# Fitting a nanobody to the strands of a transposase

How can one protein surface complement bare hydrocarbon and charged groups that lie side by side? Nonpolar side chains need a close fit that excludes water, while a charge that loses its water needs a polar partner. That was the problem posed by a transposase family protein from Rickettsieae, at a site built mostly of β-strands.

The target sequence: MNSIIVGIDVSKETFDAAVLINNKVQTRKFNNNSEGFNKLVTWLKSRGTGHVCMEATGIYWKNLAKYLYDYGYKVSVVNPARIKGLQ

The starting nanobody: EVQLVESGGGLVQPGGSLRLSCAASGRLYSIFFMGWYRQAPGKGRELVAGIIGSGSIRGYADSVKGRFTISRDNAKNTLYLQMNSLRPEDTAVYYCAFYDRRSSDPDDPYETYWGQGTLVTVSS

The predicted pose of the binder on its target:
Amino acid sequence: MNSIIVGIDVSKETFDAAVLINNKVQTRKFNNNSEGFNKLVTWLKSRGTGHVCMEATGIYWKNLAKYLYDYGYKVSVVNPARIKGLQ
Amino acid sequence: EVQLVESGGGLVQPGGSLRLSCAASGRLYSIFFMGWYRQAPGKGRELVAGIIGSGSIRGYADSVKGRFTISRDNAKNTLYLQMNSLRPEDTAVYYCAFYDRRSSDPDDPYETYWGQGTLVTVSS
Repeated sequence: MNSIIVGIDVSKETFDAAVLINNKVQTRKFNNNSEGFNKLVTWLKSRGTGHVCMEATGIYWKNLAKYLYDYGYKVSVVNPARIKGLQ
Repeated sequence: EVQLVESGGGLVQPGGSLRLSCAASGRLYSIFFMGWYRQAPGKGRELVAGIIGSGSIRGYADSVKGRFTISRDNAKNTLYLQMNSLRPEDTAVYYCAFYDRRSSDPDDPYETYWGQGTLVTVSS
């Protein structure tokens, strides 16, 4: 059985996706626009995943998260870690 | 120049534990991925565990799930691998890798940096 983890780092003009599958990591950069969102979905379909994780840093993730949600993906938006003392 | 230095490898009996560390030095901008890989004699290098982003998104190879824990110290740019219940098949040279941005521009491409490796031998 393959464990598939997809993480996304979103910036103003672009975003990067990483897919951890089997014993490999694959990464790709996309434009942060509708064309890039479509290319991301096409890329992810070939890897058999329906769940995407991203960190809620700034505001630039929101359009991508909505696009993926509307397309049918499960989208987990996690808060970036805060410093709370030693853990 | 960014340099990664692994430590914590050694000889341990089956069932034992080791904790690997990977300390980064030099200018880092925004690390997208940090991972531990391993390479056994005569085999290819394979991903063991990875962290995407600040530390909340983690993945493990099936062979190490439940036994290995990857973690990072964001303040120190240091990556760790806690290896428990070690088996002879875990014997390998372990490498860390960081995917970091080429500049402070958040849209610039990432580069991959590799450590030199630390040997882990699990044997009676």

All structures here, and all effects on binding, were computed predictions rather than measurements. Residues are numbered sequentially along each chain, without an antibody numbering scheme.

In the starting model, the binder's CDR1 lay across target residues including A18, L20 and T27. CDR2 met the target's G7, C53 and E55, CDR3 reached its T14 and D16, and the framework touched it around N23. Each round made one change to the best design so far.

## 1. S104→G

The change S104→G, in CDR3, weakened the modelled interaction. Neither serine nor glycine kept a steady hold on the target, and binder E46 even gained a hydrogen bond to target N23, so the contacts did not explain the loss. Glycine may have made the loop too flexible.

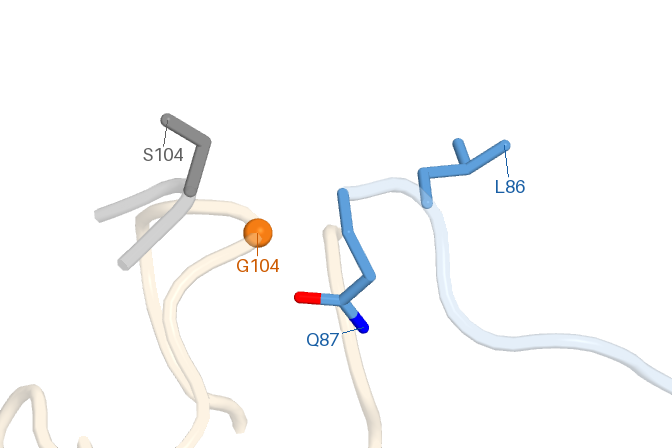
S104→G, with the old binder laid onto the new pose, the old side chain in gray, the new residue in orange and target L86 and Q87 in blue. In every panel, a dashed line is a polar contact in that particular model; the text goes by what most predictions agree on, which may be fewer bonds.

## 2. G53→L

With G53→L in CDR2, the modelled interaction became much weaker. The glycine had only grazed target E55, and the leucine variant could not be placed with confidence. There was probably no room for a bulky side chain.

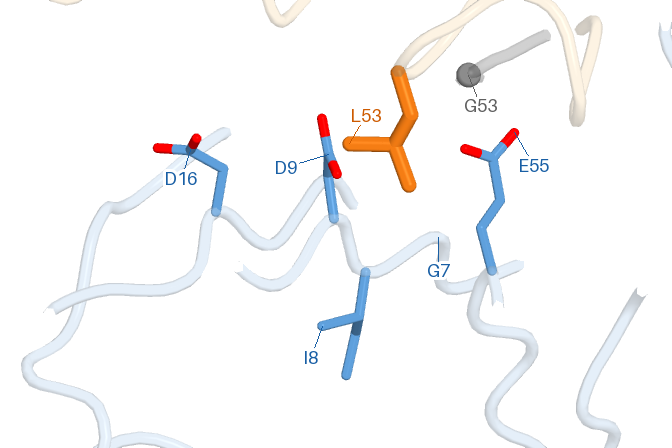
G53→L with target G7, I8, D9, D16 and E55.

## 3. Y110→N

Y110→N, in CDR3, left the modelled interaction about as strong as before. Tyrosine had rested against target D16, whereas asparagine hydrogen-bonded to target D16 and K29. Polar bonding apparently made up for the lost ring without surpassing it, and the starting design stayed.

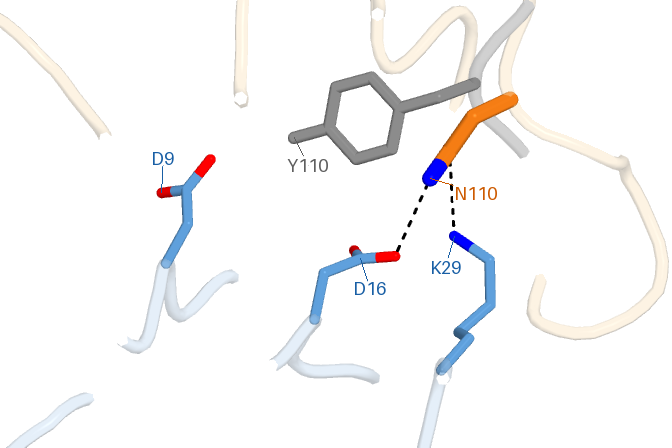
Y110→N beside target D9, D16 and K29.

## 4. G50→I

G50→I, in CDR2, gave a weaker modelled interaction. Glycine had made only glancing contact with target L20. Isoleucine would ordinarily suit a leucine neighbour, but no reliable pose emerged, suggesting that the gap could not take a branched side chain.

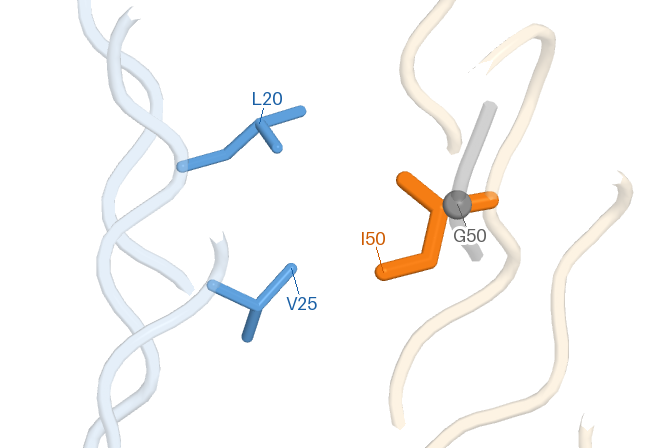
G50→I with target L20 and V25.

## 5. G53→K

The change G53→K weakened the modelled interaction greatly. Lysine might have paired with target E55, which the glycine had brushed, yet the binder's placement became uncertain. Since a charged and a nonpolar side chain had fared alike, space or backbone shape seemed the likely constraint.

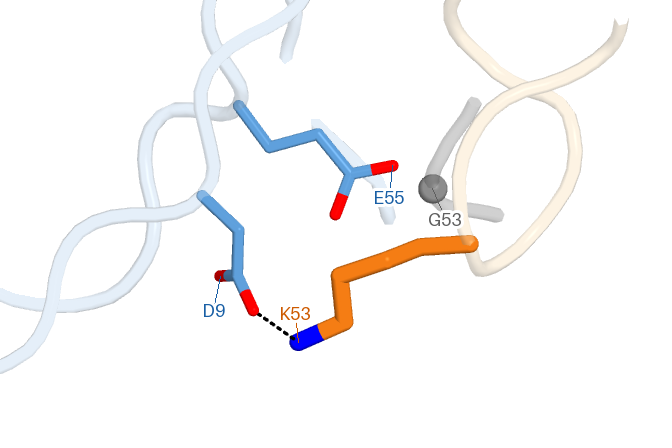
G53→K near target D9 and E55.

## 6. Y99→K

The modelled interaction grew stronger with Y99→K, in CDR3, and this became the best design so far. Both residues lay against target T27, as lysine's long hydrocarbon stem allows, so the contacts alone did not explain the gain. A positive charge may have suited a site containing the target's acidic D9 and D16.

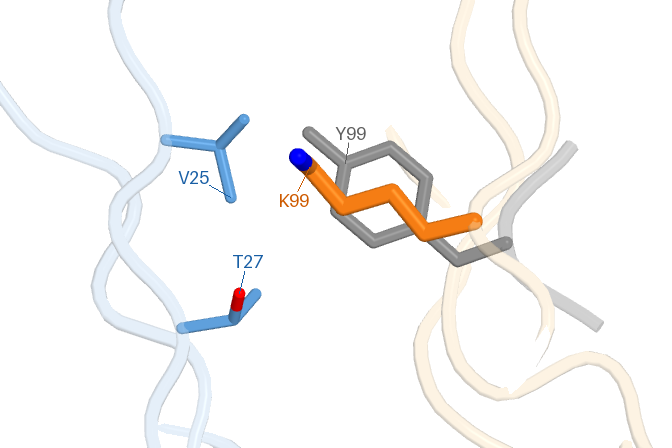
Y99→K with target V25 and T27.

## 7. I57→F

I57→F, made in CDR2 of the design carrying K99, left the modelled interaction far weaker. Isoleucine had nestled among target G7, C53, M54, E55 and V78. Phenylalanine kept most of these neighbours but lost G7, while binder L47 lost contact with target L20 and binder S54 lost its hydrogen bond to the backbone of target A81. The larger ring probably wedged the surfaces apart.

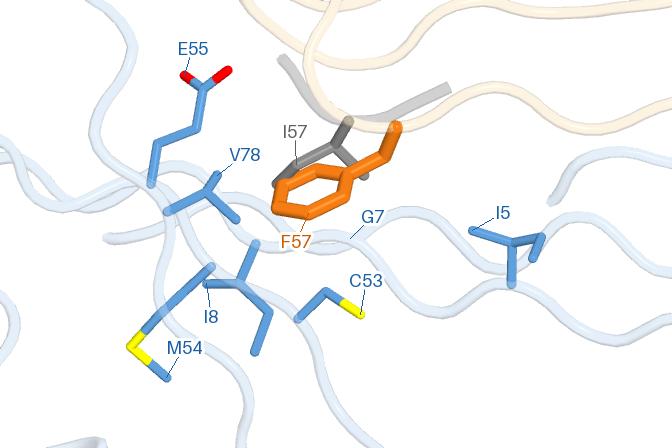
I57→F among target G7, C53, M54, E55 and V78.

## 8. I57→N

At the same position, I57→N weakened the modelled interaction sharply. Isoleucine's packing around target G7, C53 and V78 gave way to a complex with no dependable pose. Asparagine is similar in size, so the likely cost was burying a polar amide against a largely nonpolar patch.

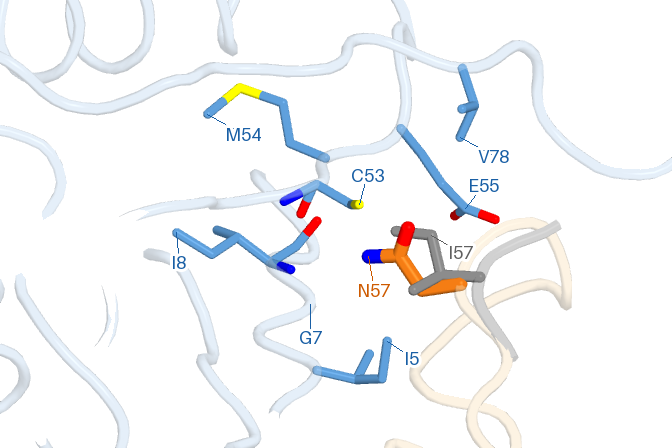
I57→N, laid onto the earlier design's pose, with target G7, C53, M54, E55 and V78.

## 9. G53→P

G53→P produced a much weaker modelled interaction. Glycine had sat just within reach of target D9 and E55, and with proline the binder found no convincing position. Proline adds bulk and restricts the backbone, so this result also fitted a loop that depended on glycine's small size or unusual backbone angles.

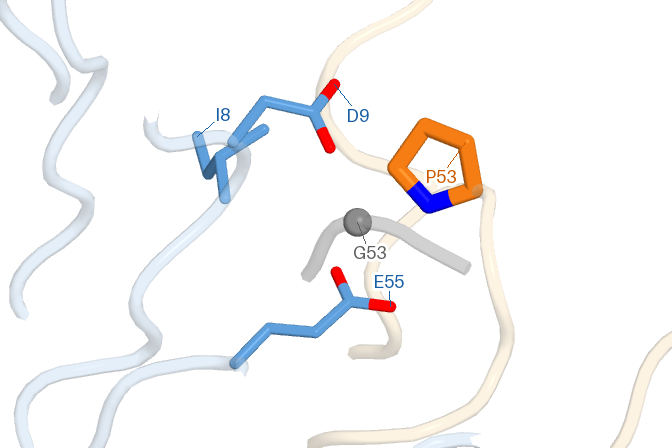
G53→P with target I8, D9 and E55.

## 10. K99→S

After K99→S, the modelled interaction was weaker. Serine did not maintain lysine's contact with target T27, and binder R101 lost a salt bridge to target D16. Both tyrosine and lysine had reached that threonine, so length seemed to matter here, perhaps alongside charge. Lysine stayed.

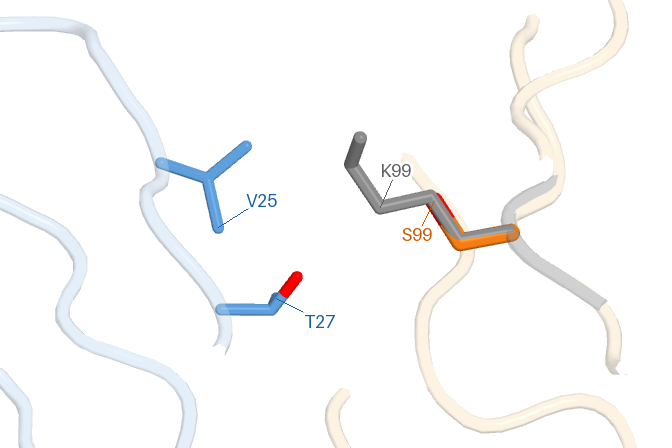
K99→S beside target V25 and T27.

## 11. I52→A

The CDR2 change I52→A made the modelled interaction far weaker. Isoleucine had covered target G7, A18 and L20, while the alanine variant could not be reliably positioned. Small residues such as glycine and alanine leave a hollow on a sheet, and a lone methyl group was probably too little to fill it.

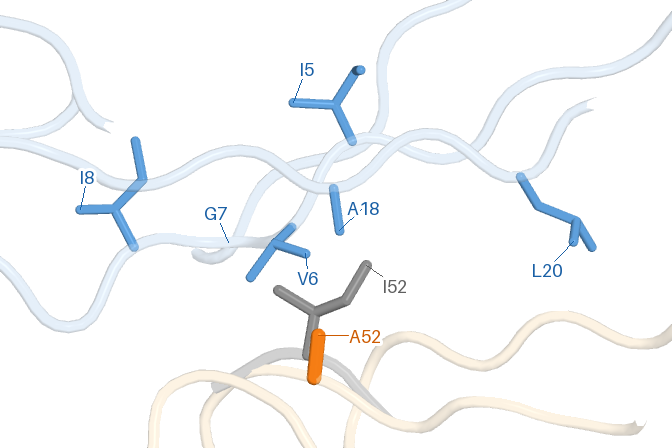
I52→A with target residues including G7, A18 and L20.

## 12. I57→V

With I57→V, the modelled interaction lost much of its strength. Valine touched target I5 and C53 but gave up isoleucine's contacts with target G7, M54, E55 and V78, despite being just one carbon smaller. Larger, polar and smaller replacements had now all done badly, pointing to a need for both nonpolar character and a particular shape.

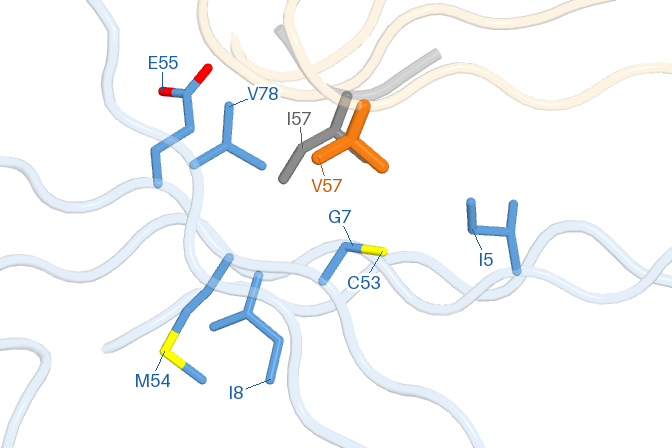
I57→V among target I5, G7, C53, M54, E55 and V78.

## 13. I52→L

I52→L, an exchange of isomers, weakened the modelled interaction severely. Leucine kept target A18 but lost G7 and L20, and nearby binder S54 lost hydrogen bonds to target E55 and A81. Moving the side chain's branch point apparently changed how CDR2 sat, even at equal volume.

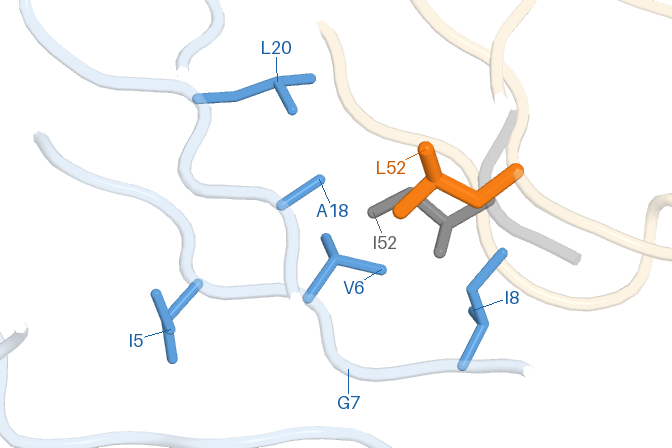
I52→L facing target G7, A18 and L20.

## 14. D107→P

D107→P, in CDR3, strengthened the modelled interaction and was carried forward with K99. The aspartate had hydrogen-bonded to target T14 in the starting model, but by now it had no steady partner, and neither did the proline. Binder P109, however, gained contact with target K29. Proline may have stiffened the loop in a useful shape, or removing a negative charge may have helped.

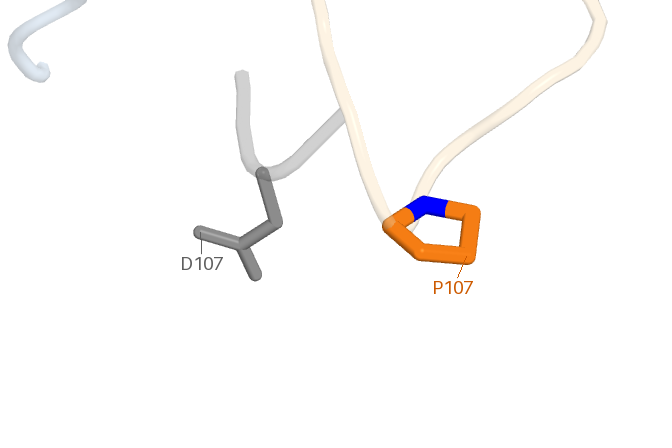
D107→P, with the old binder laid onto the new pose and no target residue close enough to be drawn.

## 15. R101→K

The CDR3 change R101→K made no appreciable difference to the modelled interaction. Like arginine, lysine formed salt bridges with target D9 and D16, and it also leaned against the latter. The positive charge seemed to matter more than the group carrying it. Arginine was retained.

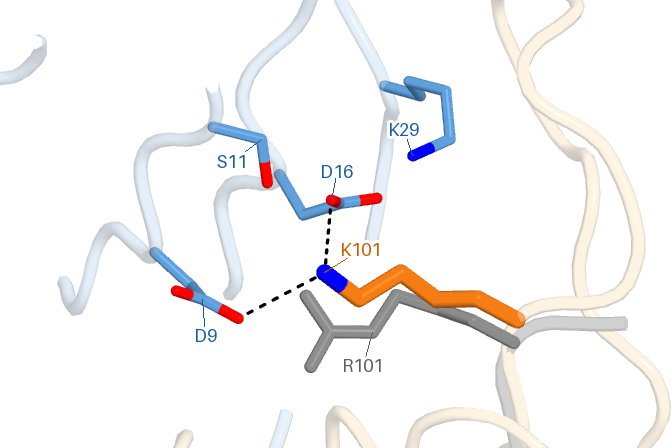
R101→K with target D9, S11, D16 and K29.

## 16. P109→Y

P109→Y, in CDR3, left the modelled interaction much weaker. Proline had rested on target K29, whereas tyrosine found no lasting contact. Binder Y110 also lost its packing against target D16, and binder R101 came near the like charge of target K29. The proline had plausibly been shaping the loop for its neighbours.

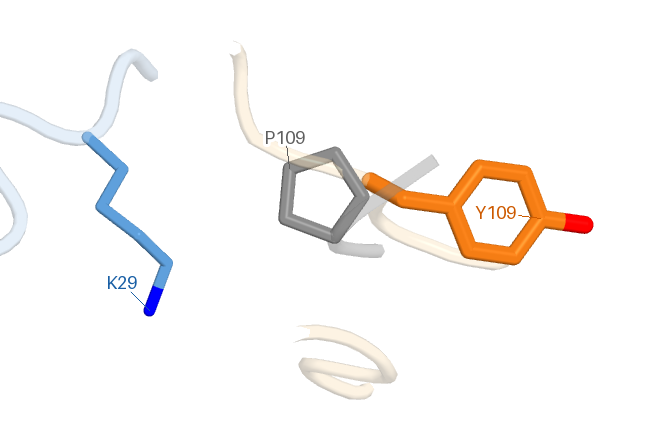
P109→Y with target K29.

## 17. Y110→F

After Y110→F, the strength of the modelled interaction was essentially unchanged. Phenylalanine kept the ring's contacts with target D16 and T27 but lacked tyrosine's hydrogen bond to that aspartate. Together with the earlier asparagine, this suggested that either packing or polar bonding could serve here. Tyrosine remained.

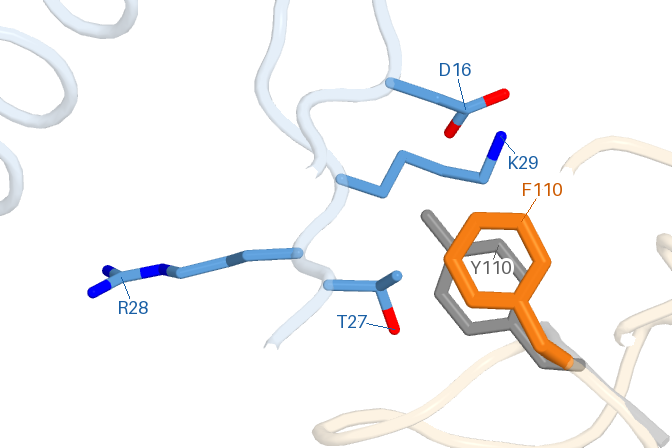
Y110→F beside target D16, T27, R28 and K29.

## 18. P106→V

P106→V, in CDR3, gave a stronger modelled interaction and was kept. The proline had lacked a steady contact in the best design so far, while valine settled against target K29 and F30. Binder R101 also gained packing against target D16, though it drew near the positive K29 of the target. Valine probably offered a useful nonpolar surface to that stretch of strand.

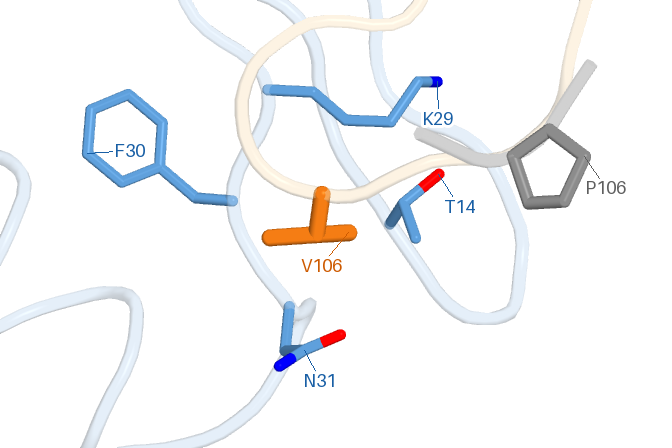
P106→V, with the old binder laid onto the new pose, near target T14, K29, F30 and N31.

## The resulting design

The best design overall carried Y99→K/P106→V/D107→P, all in CDR3. Its modelled interaction was far stronger than that of the starting nanobody, and its interface was predicted with confidence.

Its sequence: EVQLVESGGGLVQPGGSLRLSCAASGRLYSIFFMGWYRQAPGKGRELVAGIIGSGSIRGYADSVKGRFTISRDNAKNTLYLQMNSLRPEDTAVYYCAFKDRRSSDVPDPYETYWGQGTLVTVSS

In this model, binder P107 lay against target R28 and shared a backbone hydrogen bond with target K29. Binder Y110 hydrogen-bonded to the backbone of both residues.

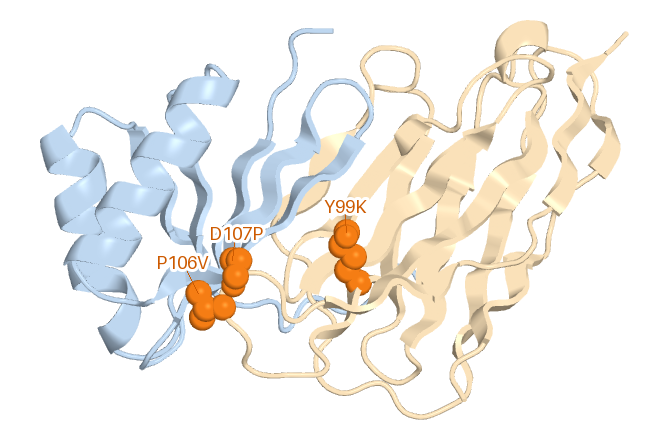
The whole final complex, with the target in pale blue, the binder in pale orange and the side chains from Y99→K/P106→V/D107→P as orange spheres.

## What this target wanted from a binder

The predictions favored a closely fitted CDR2. Binder I52 covered target G7, A18 and L20, binder I57 covered the adjoining patch around target C53 and V78, and even near relatives of isoleucine were poor substitutes. Glycine was preferred at binder positions 50 and 53 over everything tried. Binder F32, F33 and L47 supplied further packing, and binder S54 supplied hydrogen bonds, although these positions were never varied.

In CDR3, the predictions favored lysine at 99 to reach target T27, a positive charge at 101 for target D9 and D16, valine at 106 against target K29 and F30, and proline at 107 and 109. Position 110 accepted either an aromatic ring or a hydrogen-bonding amide.

They argued against adding bulk at binder glycines 50 and 53, altering the shape or polarity of isoleucines 52 and 57, or shortening residue 99 to serine. They also disfavored glycine at 104 and tyrosine at 109, probably because the shape of CDR3 mattered along with its direct contacts.